Substitutions in a nanobody designed against Prp

The target is the ribosomal processing cysteine protease Prp from Ruminococcus: MTKVDFLLHDGLITGFTITDHAEYGEEGSDILCAAISSAAYMTVNTITDILGIVVGVEVKDGYMEVKLEEEDAPKAKTILDGFQLHIQGLKEEYDEFIKIKISEV

The starting nanobody, numbered sequentially along its chain, is: EVQLVESGGGLVQPGGSLRLSCVGSGRDFRIIGAGWYRQAPGQEPEFLARIGVRGRTTYADSVKGRFTISRDLAKSTVYLQMDYLKPEDTAVYYCNALFLYGEEDAWGQGTQVTVSS

Co-folded model of the target and the binder:
Amino acid sequence: MTKVDFLLHDGLITGFTITDHAEYGEEGSDILCAAISSAAYMTVNTITDILGIVVGVEVKDGYMEVKLEEEDAPKAKTILDGFQLHIQGLKEEYDEFIKIKISEV
Amino acid sequence: EVQLVESGGGLVQPGGSLRLSCVGSGRDFRIIGAGWYRQAPGQEPEFLARIGVRGRTTYADSVKGRFTISRDLAKSTVYLQMDYLKPEDTAVYYCNALFLYGEEDAWGQGTQVTVSS
């Protein structure tokens, strides 16, 4: 089960963590993990390379953490809300495989 | 706090139509998925319809072809169009919805629909 935790402060997403998320080595059987990873990297790359915002990113086996400074969260609101919406859509199709948490920080 | 409010219920003659609305309110609030259920006195709750995050609709066999779920994302509103109403459709109708920042569906308090001559 992949857990996606969205960090909120004052009604804005300031970051997210993805845990129990294995990069599957085998094609076809791990399409959901690839979809989650692809969306997460598109989100991060848009923030860093298109919006020009410095973000804290930590990636290790089965774990990804992305954190923005509080001042920068409004600038990335659209892409972060879009990412949350995308993960909600995946959960609708793969309910038993994804857990979504909303954490106030 | 996020709240859902159903409206549009009432008394209607057999064969008539009603349109129920379910409106959400709250800070930075947007309905992204929603459903309708009903419960008649002495009966178990019955699933009627759902519209998913991606807009896909699902209907119970008992209402398929007569009821249509829809949503207006800009207004955070979900609708249930009910056509060709029958006395058997008499019940309290409830909506539930998932909000953009929600972990679980929220529920409304219900609206009465009565189909009678």

Every structure and outcome here is a computational prediction rather than a measurement.

Problem: With the starting nanobody as the parent sequence, what follows from V53->I and G102->D? In CDR2, V53 rests against target Q88, G89 and E92, with a backbone hydrogen bond to E92. In CDR3, the G102 backbone bonds to target Q88.

Solution: The modelled interface holds steady, and the parent sequence stays. I53 keeps the E92 bond and trades target G89 for L85. D102 loses the Q88 bond, while binder L100 gains contact with target Q84, perhaps compensating.

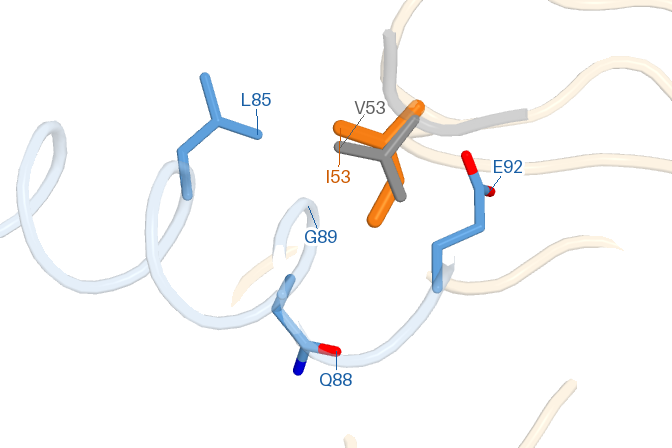
V53->I beside target L85, Q88, G89 and E92, with the old side chain gray, the new one orange and target residues blue. These views use one predicted model apiece and draw its polar contacts as dashes; the text goes by what most predictions agree on, which may be fewer bonds.

Problem: How do L100->V and Y101->P fare in CDR3? The L100 backbone hydrogen-bonds to target Q84. Y101 lies against target L8, I13 and D81 and bonds to K77 and D81.

Solution: With the modelled interface no better or worse, neither is kept. V100 contacts target D81 and Q84, and P101 contacts I13 and D81. The tyrosine's bonds vanish, as does a bond from binder E103 to target I102. New contacts, including binder G102 bonding to target Q84, may offset these losses.

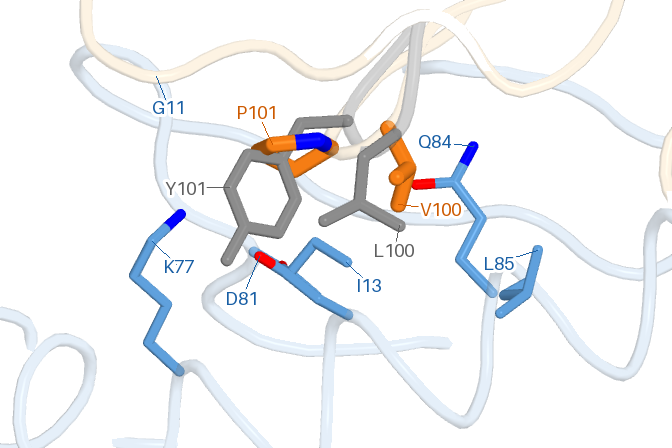
Y101->P and L100->V near target I13, D81 and Q84, with the old binder overlaid on the new pose.

Problem: A mutant pairs R50->G with V53->I in CDR2. R50 has no stable target contact, while V53 meets target Q88, G89 and E92. What happens?

Solution: The modelled interface deteriorates, and the mutant is dropped. Its position on the target is uncertain. Since V53->I was tolerated earlier, suspicion falls on R50->G, which may remove support for the loop.

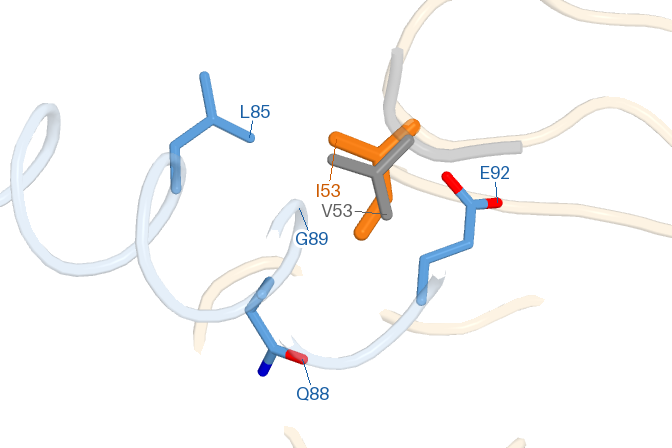
V53->I beside target L85, Q88, G89 and E92.

Problem: What comes of R27->M and Y101->K? R27, in CDR1, makes no lasting target contact. Y101 sits against target L8 and I13 and bonds to K77 and D81.

Solution: The parent sequence stays, as the modelled interface is essentially unchanged. M27 also stays clear of the target. Binder K101 touches target L8, bonds to the G11 backbone and forms a salt bridge with D81. Repulsion from nearby target K77 and lost contact with I13 may cancel the gain.

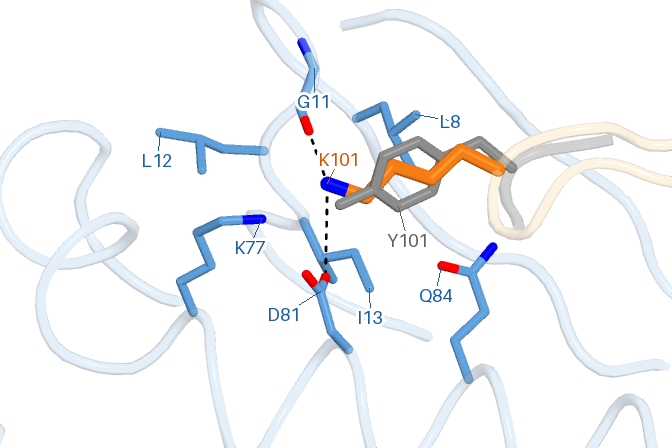
Y101->K among target L8, G11, I13, K77 and D81.

Problem: Consider L98->M and G102->D, both in CDR3. L98 grazes target Q88, and the G102 backbone bonds to it. What is the effect?

Solution: The modelled interface comes out level, and neither is adopted. M98 still only grazes target Q88, so it probably changes little. D102 again gives up the Q88 bond as binder L100 gains contact with target Q84.

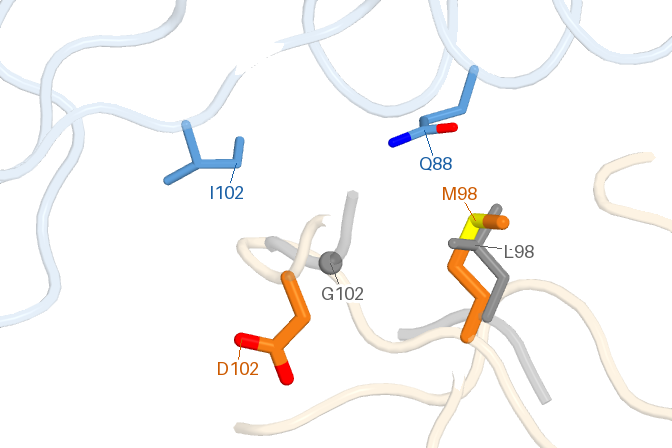
G102->D and L98->M near target Q88 and I102.

Problem: What do D28->Q and E103->K do? D28, in CDR1, brushes target G11. E103, in CDR3, lies against target K101 and I102 and bonds to the I102 backbone.

Solution: They are discarded because the modelled interface deteriorates. The mutant cannot be placed reliably. Reversing the charge beside target K101 could cause repulsion, although losing D28 may also matter.

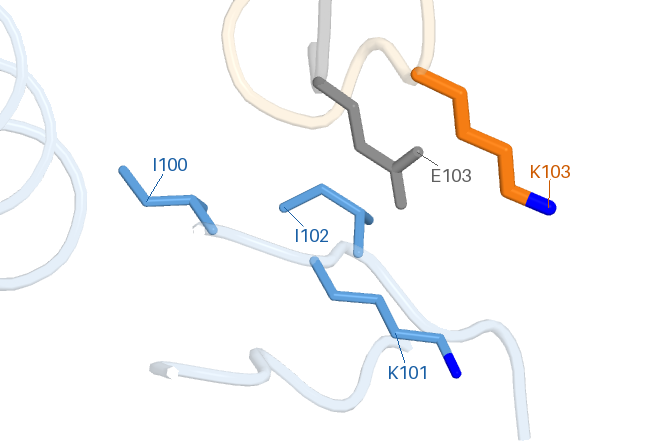
E103->K beside target I100, K101 and I102.

Problem: D28 and L98 lightly touch target G11 and Q88, respectively. How does a mutant with D28->G and L98->M compare?

Solution: Here the modelled interface deteriorates, so the parent sequence remains. No dependable pose emerges. The earlier tolerance of L98->M points toward D28->G. The aspartate may help shape CDR1, since its faint contact explains little.

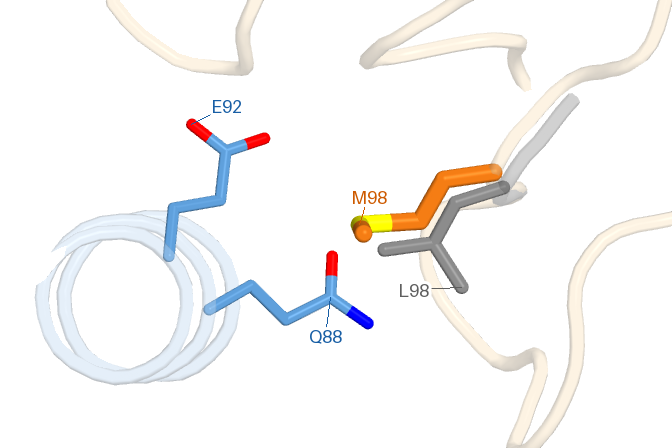
L98->M near target Q88 and E92.

Problem: What results from F29->Y and G102->A? F29, in CDR1, has no stable target contact, and the G102 backbone bonds to target Q88.

Solution: The modelled interface improves, and this mutant becomes the parent sequence. Y29 stays off the target and A102 keeps the Q88 bond, so contacts do not explain the gain. Alanine may stiffen CDR3 with little added bulk, but neither substitution is tested alone.

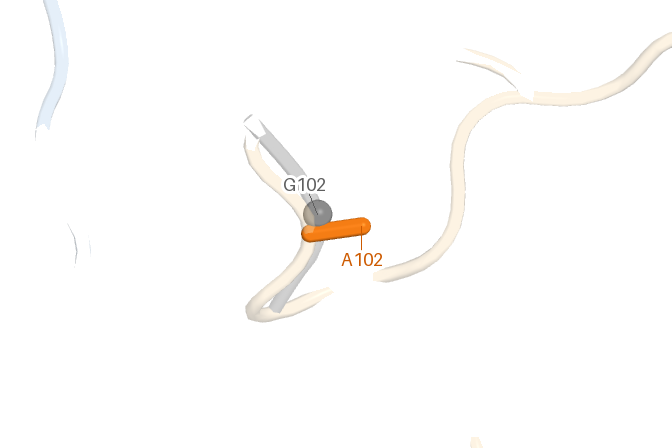
G102->A, with no target residue close enough to be drawn.

Problem: V53 now contacts target L85, Q88, G89 and E92, and the A102 backbone bonds to Q88. What happens with V53->Y and A102->Y?

Solution: The modelled interface deteriorates sharply, and both are rejected. The mutant has no trustworthy placement. Either aromatic ring could be too bulky where a small residue lay close to the target helix.

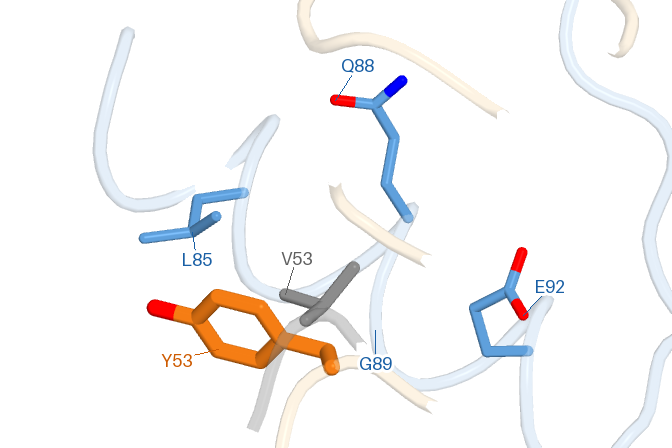
V53->Y beside target L85, Q88, G89 and E92.

Problem: How do G33->S and Y101->R fare? G33, in CDR1, lacks stable target contact. Y101 rests against target L8, I13 and D81 and bonds to K77 and D81.

Solution: The modelled interface improves greatly, making this the parent sequence. S33 skims target E92. R101 keeps contact with target L8 and I13, forms a salt bridge with D81, and bonds to Q84 and the G11 backbone. Binder L100 gains a backbone bond to target Q88. Arginine's broad charged tip may outweigh repulsion from target K77 by reaching more partners than lysine did, though S33 could contribute.

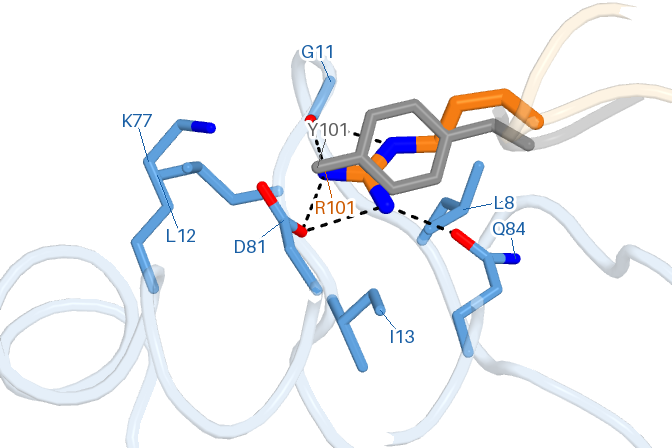
Y101->R among target L8, G11, I13, K77, D81 and Q84.

Problem: What follows from S33->R and L100->G? S33 skims target E92. L100 nestles against target D81, Q84 and L85, with its backbone bonded to Q88.

Solution: A large deterioration of the modelled interface rules this mutant out. Its pose is unresolved. Glycine removes hydrophobic contact that leucine or valine can supply, and arginine may crowd position 33. Either could be responsible.

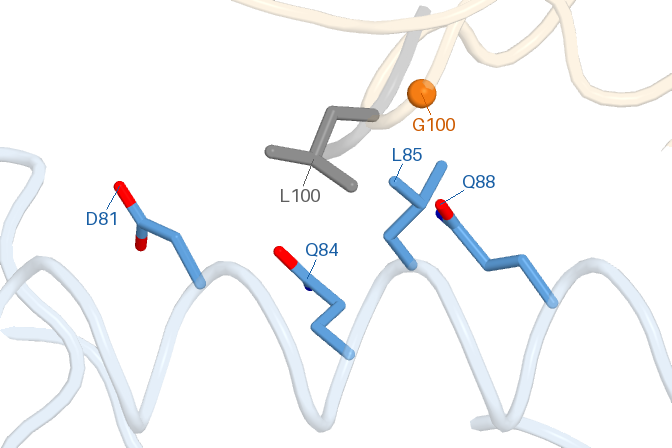
L100->G beside target D81, Q84, L85 and Q88.

Problem: A mutant combines D28->G with R101->Y. D28 brushes target G11, while R101 has a salt bridge to target D81 and bonds to G11 and Q84. How does it compare?

Solution: The modelled interface deteriorates, and the parent sequence is retained. G28 leaves the target. Y101 bonds to target K77 and D81 again, but binder L100 and A102 lose their bonds to target Q88. Arginine may help position CDR3, although D28->G clouds the comparison.

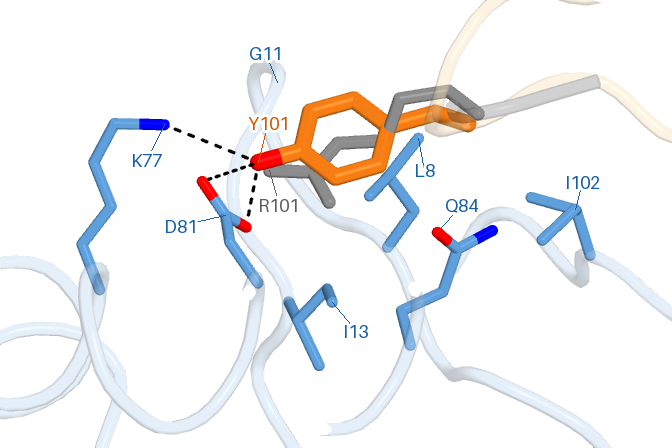
R101->Y among target L8, G11, I13, K77, D81 and Q84.

Problem: What is the effect of D28->A and A102->N? D28 lightly touches target G11, and the A102 backbone bonds to target Q88.

Solution: Neither is kept, for the modelled interface deteriorates. A28 loses contact, N102 merely grazes target Q88 and I102, and the Q88 bonds from binder positions 100 and 102 disappear. Asparagine may displace the loop, but similarly sized aspartate was tolerated earlier, so D28->A remains a suspect.

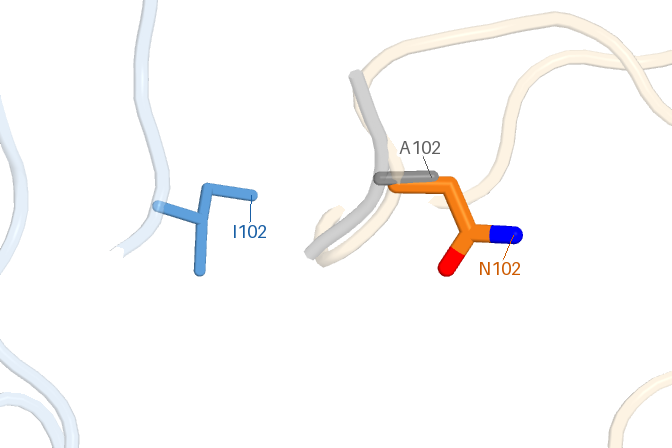
A102->N near target I102.

Problem: G52, in CDR2, just reaches target E92, and L98 just reaches target Q88. What do G52->L and L98->Y bring?

Solution: The modelled interface deteriorates markedly, and the mutant is set aside. L52 presses against target E92, and Y98 has no stable contact. Binder S33 and L100 gain bonds to target E92 and Q84, respectively, but A102 loses its Q88 bond. Added bulk at either site may disturb the fit.

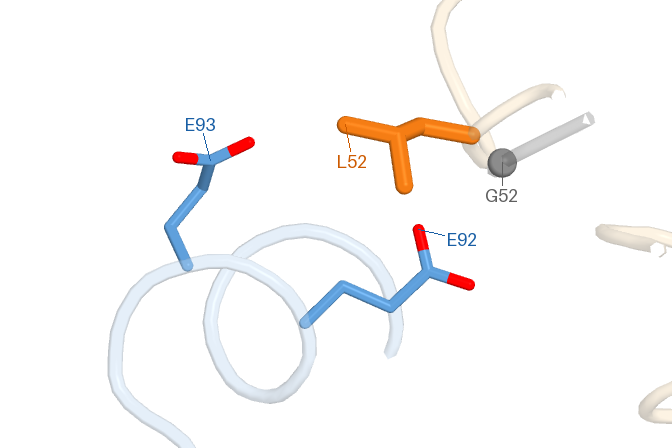
G52->L beside target E92 and E93.

Problem: What happens when R101->Y and A102->G restore the starting residues? R101 engages target L8, G11, I13, D81 and Q84, and the A102 backbone bonds to Q88.

Solution: The modelled interface deteriorates, so R101 and A102 stay. Y101 returns to its former contacts and G102 keeps the Q88 bond, while the backbone bond of binder L100 moves from target Q88 to Q84. With D28 intact this time, the result suggests that R101, A102 or both contribute.

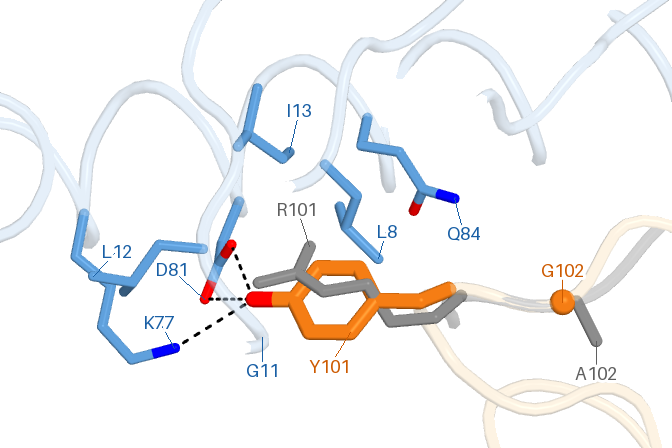
R101->Y and A102->G near target G11, I13, K77, D81 and Q84.

Problem: How do R54->V and A102->L fare? R54, in CDR2, forms a salt bridge with target E93, and the A102 backbone bonds to target Q88.

Solution: The modelled interface deteriorates severely, and both are dropped. The binder cannot be located with confidence. Valine cannot form the salt bridge, and leucine may be too large for position 102. Their shares cannot be separated.

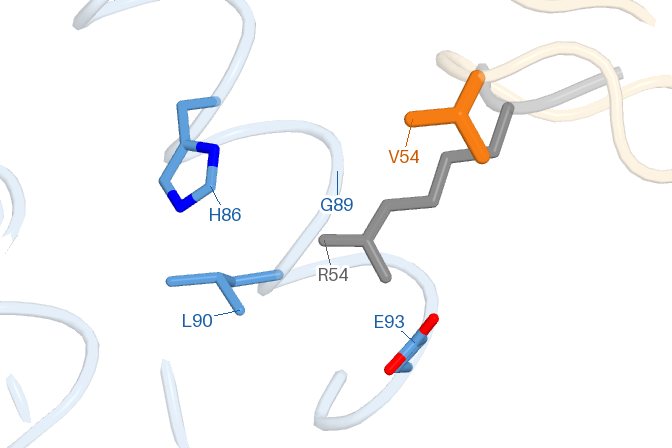
R54->V beside target H86, G89, L90 and E93.

Problem: What comes of R101->I and E103->Q? Binder R101 pairs with target D81 and bonds to G11 and Q84. E103 contacts target K101 and bonds to the I102 backbone.

Solution: The parent sequence stands, because the modelled interface deteriorates steeply. I101 has only target L8 contact and a backbone bond to Q84. Q103 keeps the bond to target I102 but leaves K101. Binder L100 and A102 lose their Q88 bonds. Removing both charges probably costs complementarity and shifts CDR3.

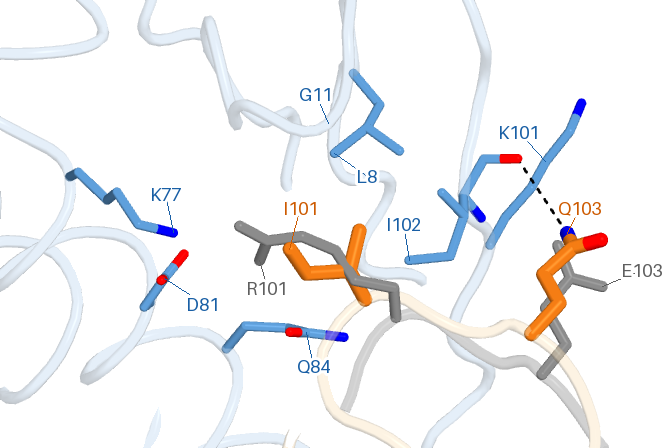
R101->I and E103->Q near target L8, D81, Q84, K101 and I102.

Problem: Neither A34 in CDR1 nor D105 in CDR3 makes stable target contact. What results from A34->G and D105->P?

Solution: The modelled interface improves, and both are carried forward. Neither new residue engages the target, so contacts offer no explanation. Proline may restrain CDR3, or glycine may ease the nanobody's internal fit.

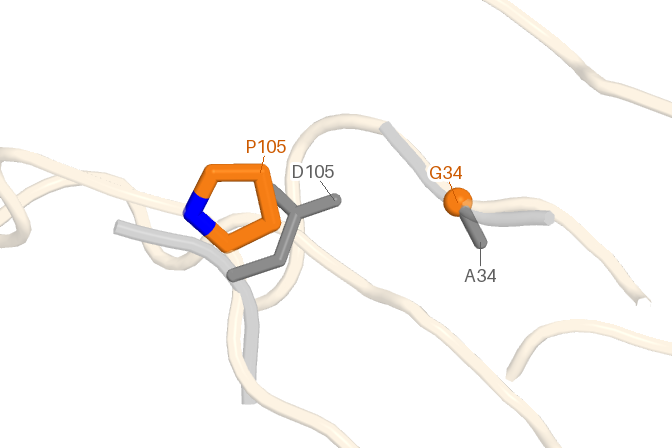
A34->G and D105->P, with no target residue close enough to be drawn.

This mutant is the best design overall, carrying F29->Y, G33->S, A34->G, Y101->R, G102->A and D105->P. Its modelled interface is confidently predicted and greatly improved over the start. Its sequence is: EVQLVESGGGLVQPGGSLRLSCVGSGRDYRIISGGWYRQAPGQEPEFLARIGVRGRTTYADSVKGRFTISRDLAKSTVYLQMDYLKPEDTAVYYCNALFLRAEEPAWGQGTQVTVSS

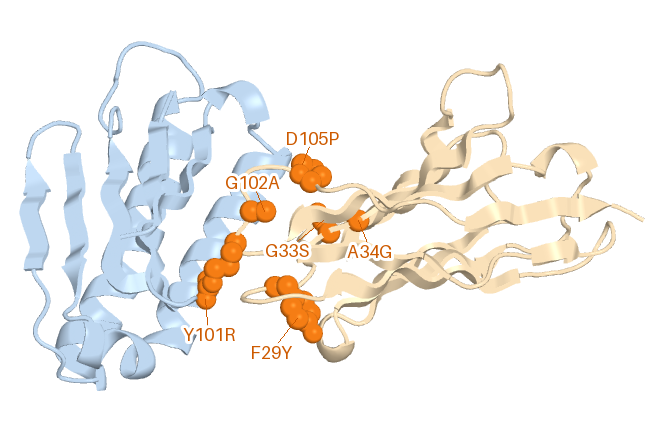
The final complex, with the target pale blue, the binder pale orange and side chains that differ from the start as orange spheres.

The predictions favor a binder that lies along the target helix from D81 to E93 and reaches the neighboring strands. In CDR3, they favor arginine at 101 to pair with target D81, bond to G11 and Q84, and cover L8 and I13. Flanking it are an aliphatic residue at 100 and a small one at 102, with both backbones bonded to target Q88, and glutamate at 103 beside target K101 and I102. Farther along, binder I32 and a compact aliphatic residue at 53 cover target L85, while R54 pairs with target E93.

They also favor keeping binder D28 and R50, despite little direct contact, and retaining Y29, S33, G34 and P105. They disfavor bulky residues at binder positions 33, 52, 53, 98 and 102, glycine at 100, and loss of charge at 54 or 103. Because every mutant carries paired substitutions, these preferences for individual positions remain inferences.